The binder covered a patch of β-strands and adjoining loops on a bacterial VOC domain-containing protein. This surface combined methionines and aromatic rings with polar strand residues and a pair of arginines near the target's N-terminus.

Target sequence: MRRIVPNIYSNDLEKSKGFYLDFLDMELAMDMGWVLTFVSKENPTAQISIFQNKDNAPLDNSTIFLSIEVSEIDSWHEKARQQKITIEYPITDEDWGVRRFFIKDPNGVTINLLSHLEG

Starting binder, a helical miniprotein of 90 residues: SKERIEEVKKAFEKAKKKLLKEAKEFFPEDVVKKIEELIDQGNFDEAYKELEKAIEKVPADEKDEAKELLKGVRLLHALDNTIWFLEMQQ

Here is the predicted structure of the unmutated complex.
Amino acid sequence: MRRIVPNIYSNDLEKSKGFYLDFLDMELAMDMGWVLTFVSKENPTAQISIFQNKDNAPLDNSTIFLSIEVSEIDSWHEKARQQKITIEYPITDEDWGVRRFFIKDPNGVTINLLSHLEG
Amino acid sequence: SKERIEEVKKAFEKAKKKLLKEAKEFFPEDVVKKIEELIDQGNFDEAYKELEKAIEKVPADEKDEAKELLKGVRLLHALDNTIWFLEMQQ
């Protein structure tokens, strides 16, 4: 398998730019006005495409979860606090060996930020 | 839509021609041909890696300019994903 690409609908592409560029520290690889693609600086196959939703219709992304593995999870948690992003699930060491917290992107997608615990 | 698919396909061909033209200014012909082959195979990960490897051999005062080519490979990858997604919705 060479690629898996989430395709997420949005009613506000500018808010998506703020979140994926300024919070997640991704790069904007493509902007065609009606679709944006963000990529990880560290892993070029880690891409997310955000599509403008038709007519700004009601949008329900509440069942979509993206797990994003990061290093230095506490720095990401502090960044979320500094940017006043609501913490939907508090930073927690889980029994199966990860440290994680949840936030939402501007489109209602749950973002599971996680790091693996040592040992 | 068919119009959006053609728009993205045109953008892909334009971006591919630009990337390969600019790559010829920094790299030997055999390197550029290898990158083109990987792009034509849809193997953007390996194209990116080959380009990174080639950039390491560029003189230090030209490396920042050569590194901009990596953005071209990422753009091609994103355009190809978008074509794939739009065609699946037809």
């Amino acid at each position: 398998m060479r690629r898996i690409v989430p395709n997420i609908y949005s009613n506000d592409l500018e808010k998506s730019k703020g979140f994926y560029l300024d919070f997640l520290d991704m790069e904007l690889a493509m902007d065609m006005g009606w679709v944006l693609t963000f990529v990880s600086k560290e892993n070029p196959t880690a891409q997310i495409s955000i599509f403008q939703n038709k007519d700004n219709a009601p949008l329900d992304n509440s069942t979509i979860f993206l797990s994003i593995e990061v290093s230095e999870i506490d720095s990401w948690h502090e960044k979320a606090r500094q940017q006043k992003i609501t913490i939907e699930y508090p930073i927690t060491d889980e029994d199966w060996g990860v440290r994680r917290f949840f936030i939402k992107d501007p489109n209602g997608v749950t973002i599971n930020l996680l790091s693996h615990l040592e040992g | 839509s068919k119009e959006r698919i053609e728009e993205v396909k045109k953008a892909f061909e334009k971006a591919k021609k630009k990337l390969l033209k600019e790559a010829k200014e920094f790299f030997p012909e055999d390197v550029v041909k290898k990158i083109e082959e990987l792009i034509d195979q849809g193997n953007f990960d390996e194209a990116y890696k080959e380009l990174e490897k080639a950039i390491e051999k560029v003189p230090a005062d030209e490396k920042d300019e050569a590194k901009e080519l990596l953005k071209g490979v990422r753009l091609l990858h994103a355009l190809d994903n978008t074509i794939w997604f739009l065609e699946m919705q037809q």

All structures and binding changes came from a computational model judging predicted interfaces, and none was measured.

The binder's helix 4 lay across the strands, helix 1 met target M32 and W34, and helix 3 and the loop before it faced target R2, R3, P44 and T45. Each step altered the best design so far, called the parent.

## Step 1: H77W

H77, in helix 4, rested against target T45. In predicted binding, H77W versus the parent went to the variant, and the change was kept. The tryptophan held on to target T45 and also reached R3 and P44, so its larger ring probably bridged loops that histidine could not span. Nearby, binder N43 gained a hydrogen bond to target R2, while binder G42 and F44 lost contacts with target R3.

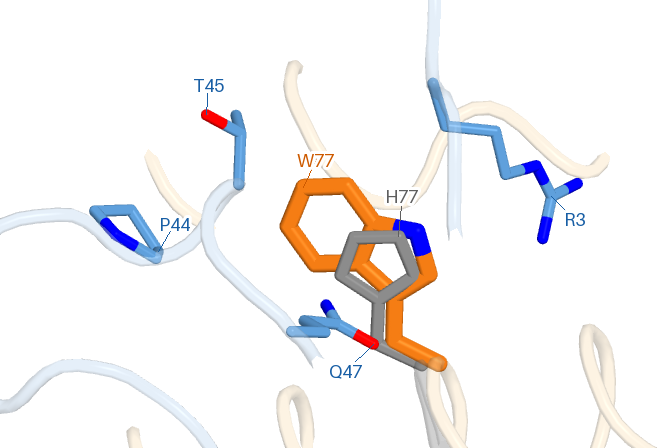
H77W, with the old side chain in gray, the new one in orange, and target R3, P44, T45 and Q47 in blue. The close-ups each come from a single predicted structure, whose polar contacts are dashed; a bond that most other predictions lack is treated as absent in the text.

## Step 2: R4K

R4, in helix 1, lay against target W34. For R4K, expected binding was on par with the parent's, so the parent stayed. Lysine touched the same ring, presumably because either long side chain could offer it a hydrocarbon stem.

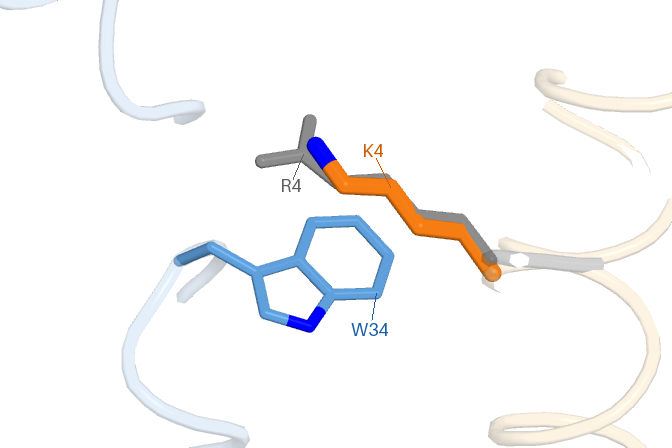
R4K beside target W34.

## Step 3: G42D

G42, in the loop before helix 3, only grazed target R2 and R3. The G42D change left predicted affinity essentially unaltered and was dropped. Aspartate hardly reached the arginines either, suggesting that a complementary charge was worth little without close contact.

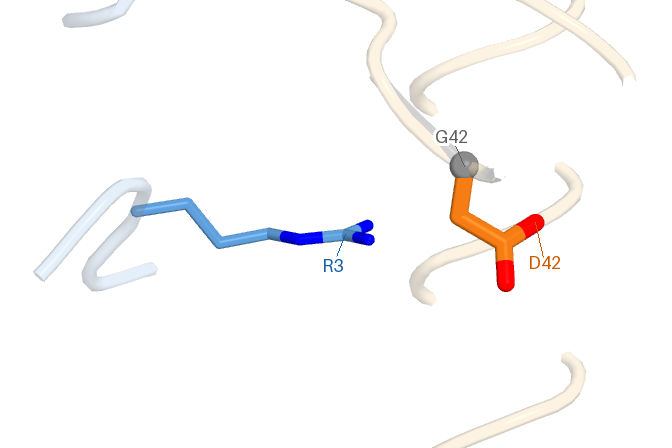
G42D beside target R3.

## Step 4: L79W

L79, in helix 4, sat against target M30 and M32. The L79W complex was predicted to bind far less tightly than the parent and was discarded. The variant could not be placed reliably on the target, so no contacts explained the loss, though tryptophan may have been too bulky beside the methionines.

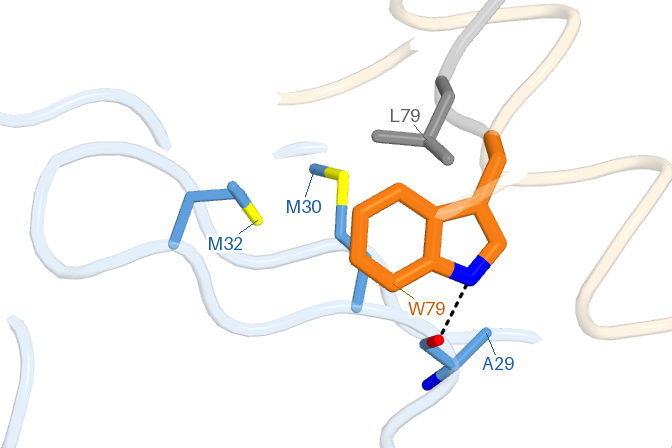
L79W with target A29, M30 and M32.

## Step 5: N81Q

N81, in helix 4, hydrogen-bonded to target R3 and Q47. If N81Q were made, binding would be compromised, according to the model, so asparagine stayed. Glutamine bonded to target N7 and S49 instead, and binder D80 lost its salt bridge to target R3. One extra methylene apparently moved the amide away from its better partners.

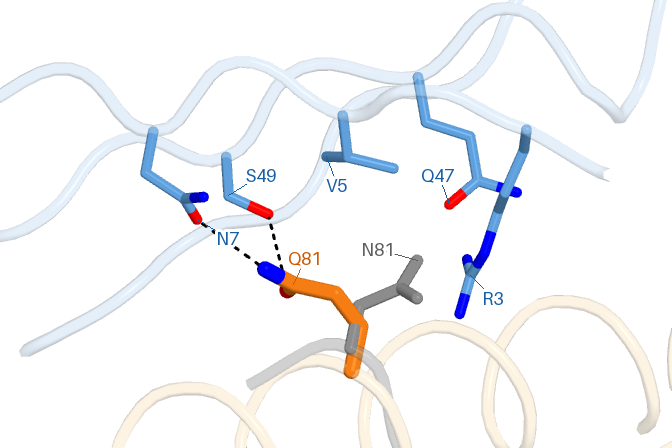
N81Q with target R3, V5, N7, Q47 and S49.

## Step 6: E7F and N43E

E7, in helix 1, touched target M32 and hydrogen-bonded to W34, while the binder's loop residue N43 hydrogen-bonded to target R2. Between this pair of changes and the parent, the predicted advantage lay with the parent, which was retained. F7 still touched target M32 and E43 still touched target R2, but both hydrogen bonds disappeared. Either loss could have mattered.

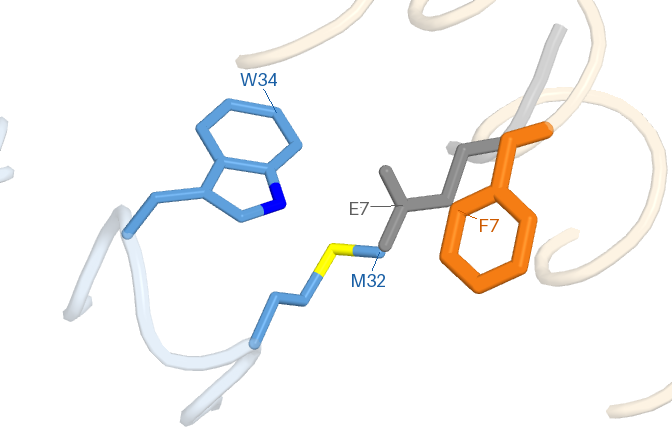
E7F with target M32 and W34.

## Step 7: N43H

Binder N43, with its hydrogen bond to target R2, was next changed alone. For N43H, expected binding was stronger than the parent's, and this variant became the parent. Histidine preserved the bond, binder E46 gained a salt bridge to target R2, and binder G42 and W84 made contacts with target R3. The benefit probably came from a better fit around both arginines.

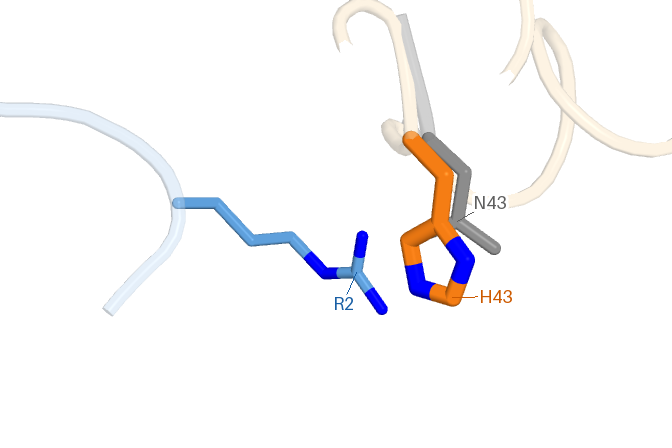
N43H beside target R2.

## Step 8: R74A and L79Q

In helix 4, R74 touched target V39 and bonded to the backbone of S40, while L79 met target M30. Together, R74A and L79Q sharply decreased predicted affinity, and the variant was dropped. Glutamine still met target M30, but alanine merely brushed target A29. Removing the long arginine was a plausible cause, although that change was not tested alone.

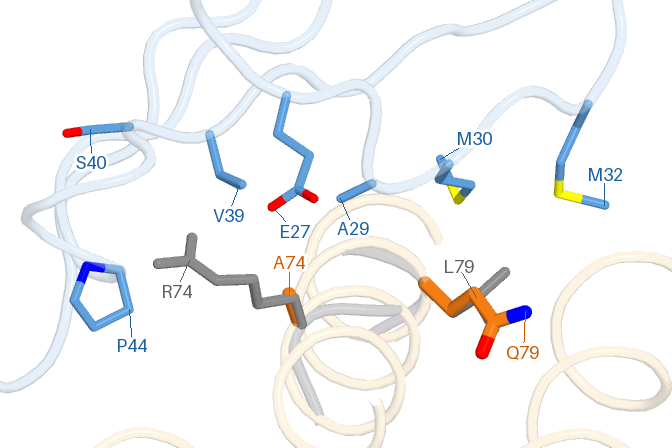
R74A and L79Q with target E27, A29, M30, M32, V39, S40 and P44.

## Step 9: Y48F

Y48, in helix 3, leaned on target P44. The modelled Y48F complex bound about as tightly as the parent, which stayed. Phenylalanine kept the proline contact, suggesting that the hydroxyl contributed little.

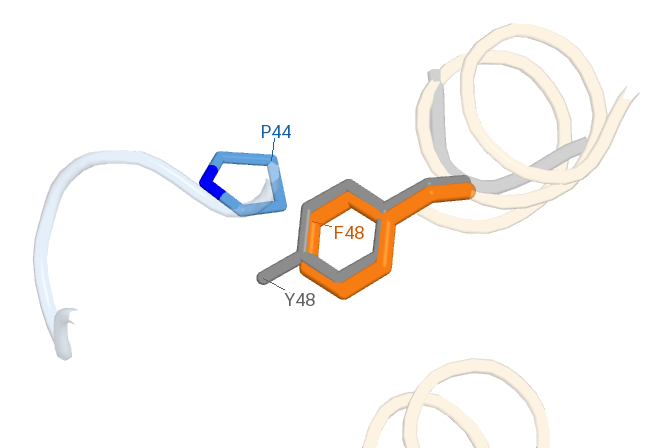
Y48F beside target P44.

## Step 10: N81K

Binder N81 bonded to target R3 and Q47 and touched V5. With N81K, binding was predicted to be severely compromised, and the change was rejected. Lysine found no stable partner. As with glutamine, a longer side chain seemed to fit poorly, and a positive charge near target R3 may have added repulsion.

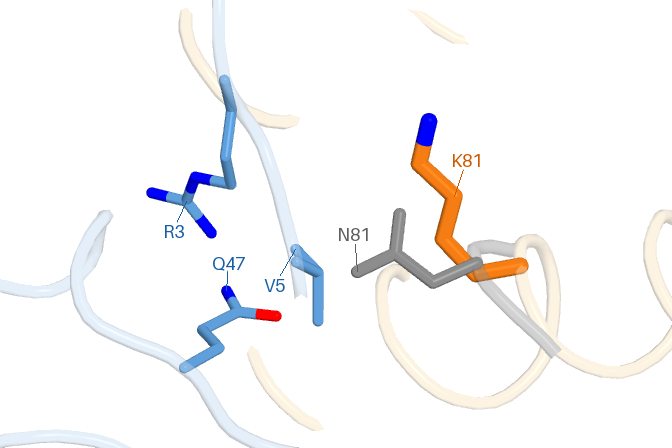
N81K with target R3, V5 and Q47.

## Step 11: F44P

F44, at the start of helix 3, contacted target R3. F44P versus the parent was a predicted tie, so phenylalanine stayed. Proline still touched target R3, and its ring was probably tolerated because the first turn of a helix needs no backbone NH for helical hydrogen bonding.

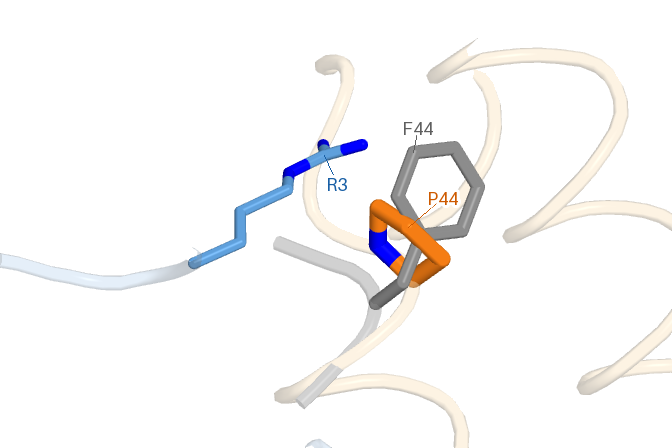
F44P beside target R3.

## Step 12: R74M and F85L

Binder R74 contacted target V39 and S40, while F85, further along helix 4, nestled against target N7, Y9 and F51. For R74M with F85L, expected binding was weaker than the parent's, and neither was kept. Methionine touched target V39, P44 and Q47 but lacked the bond to S40, and leucine no longer reached target Y9. The cost could have come from the lost charge, the lost ring or both.

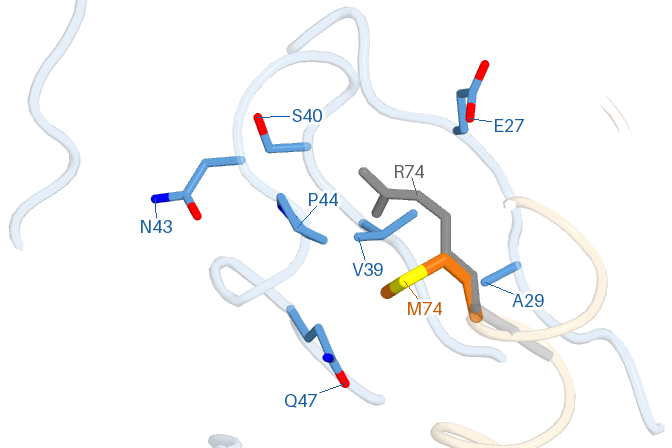
R74M with target E27, A29, V39, S40, N43, P44 and Q47.

## Step 13: E7M

In this parent, binder E7 touched target M32. The E7M change did not appreciably alter computed affinity and was set aside. Methionine made the same contact, so a more hydrophobic side chain apparently offered nothing extra here.

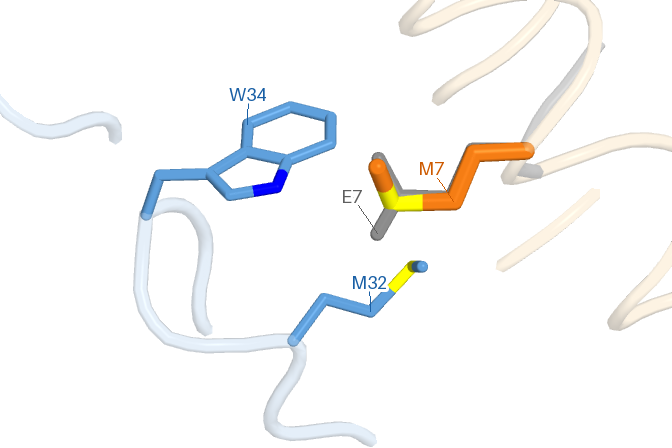
E7M with target M32 and W34.

## Step 14: R4L and Y48L

Binder R4 and Y48 lay against target W34 and P44, respectively. The complex carrying R4L and Y48L was predicted to bind about as tightly as the parent, which remained in place. Each leucine kept its predecessor's partner, suggesting that ordinary nonpolar contact sufficed at both sites.

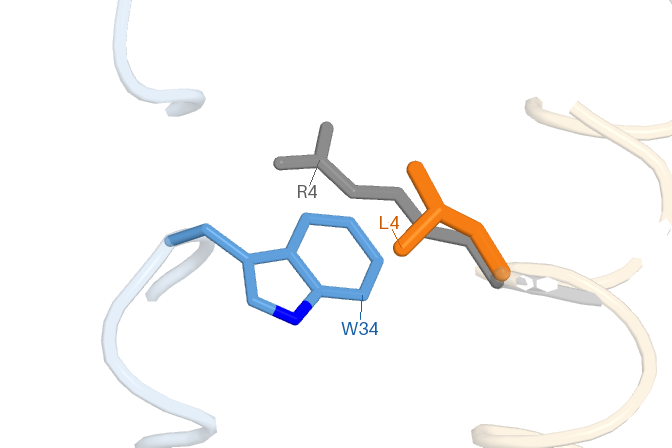
R4L beside target W34.

## Step 15: L79Q and W84I

In helix 4, L79 met target M30 and W84 met target R3. Making L79Q and W84I together was predicted to improve binding, and both were carried forward. Glutamine stayed against target M30, while isoleucine scarcely reached target R3. Binder W77 also lost target R3, and binder R74 lost target V39 and S40, so the contacts did not explain the gain.

Neither change could be credited alone. However, L79Q had now appeared in an improved design, which pointed toward R74A as the likelier liability in step 8.

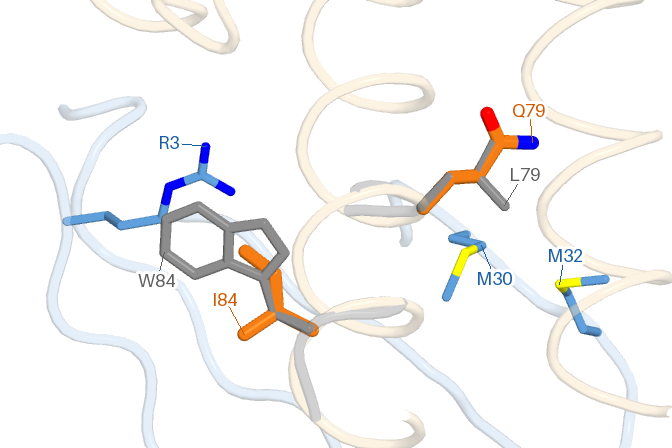
L79Q and W84I with target R3, M30 and M32.

## Step 16: R4N

Binder R4 still rested on target W34. R4N and the parent came out level in predicted binding, and arginine stayed. Even the shorter asparagine touched the ring, supporting the view that this position needed no particular charge or length.

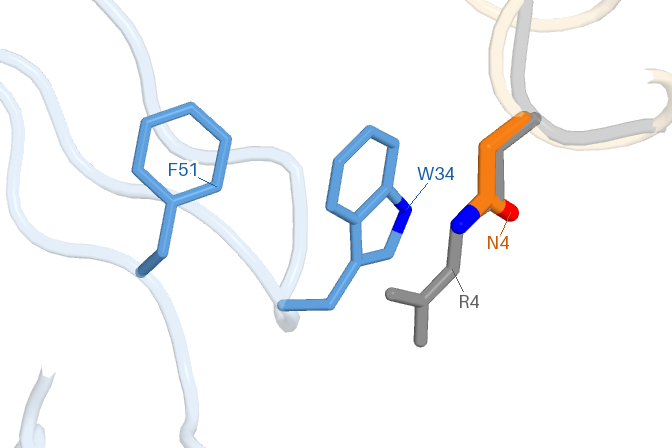
R4N with target W34 and F51.

## Step 17: E7S

Binder E7 now touched target M32 and W34 and hydrogen-bonded to the latter. For E7S, expected binding roughly matched the parent's, and the change was not adopted. Serine gave up the bond and only skimmed target M32. That bond therefore seemed dispensable, hinting that the loss in step 6 arose from N43E or from phenylalanine's bulk.

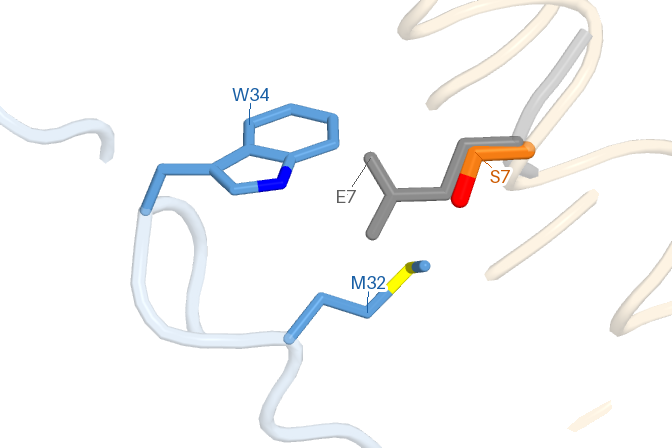
E7S with target M32 and W34.

## What the predictions favored

The best design carried H77W, N43H, L79Q and W84I. It was predicted to bind far better than the start, with a confidently modelled interface.

Final sequence: SKERIEEVKKAFEKAKKKLLKEAKEFFPEDVVKKIEELIDQGHFDEAYKELEKAIEKVPADEKDEAKELLKGVRLLWAQDNTIIFLEMQQ

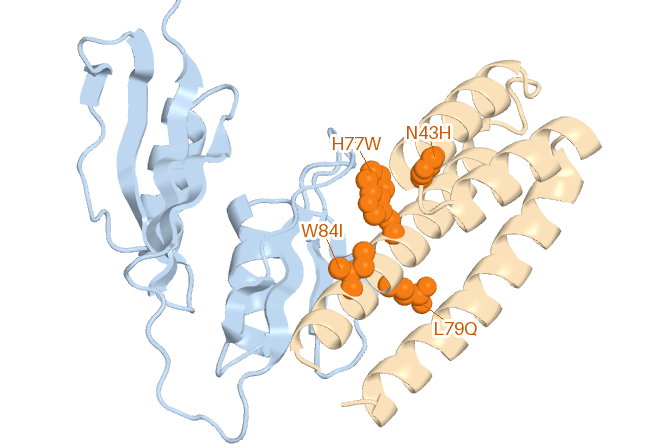
The final complex, with the target in pale blue, the binder in pale orange and the side chains that differ from the start as orange spheres.

Helix 4 carried most of the interface. The predictions favored a large aromatic at binder position 77, against target P44, T45 and Q47, and a short amide at 81, bonded to target R3 and Q47. The best design also retained F85 against target N7, Y9 and F51, with binder R74 and D80 forming salt bridges to target E27 and R3, though none of these was tested alone. Glutamine at 79 and isoleucine at 84 were favored as a pair.

Outside that helix, histidine was preferred at binder position 43, joining the acidic D45 and E46 around target R2. Binder positions 4, 7, 42, 44 and 48 accepted substitutions without predicted gain. The changes to avoid were tryptophan at 79, longer or positive side chains at 81, E7F combined with N43E, and the pairs that removed R74, one of which also removed the ring at 85.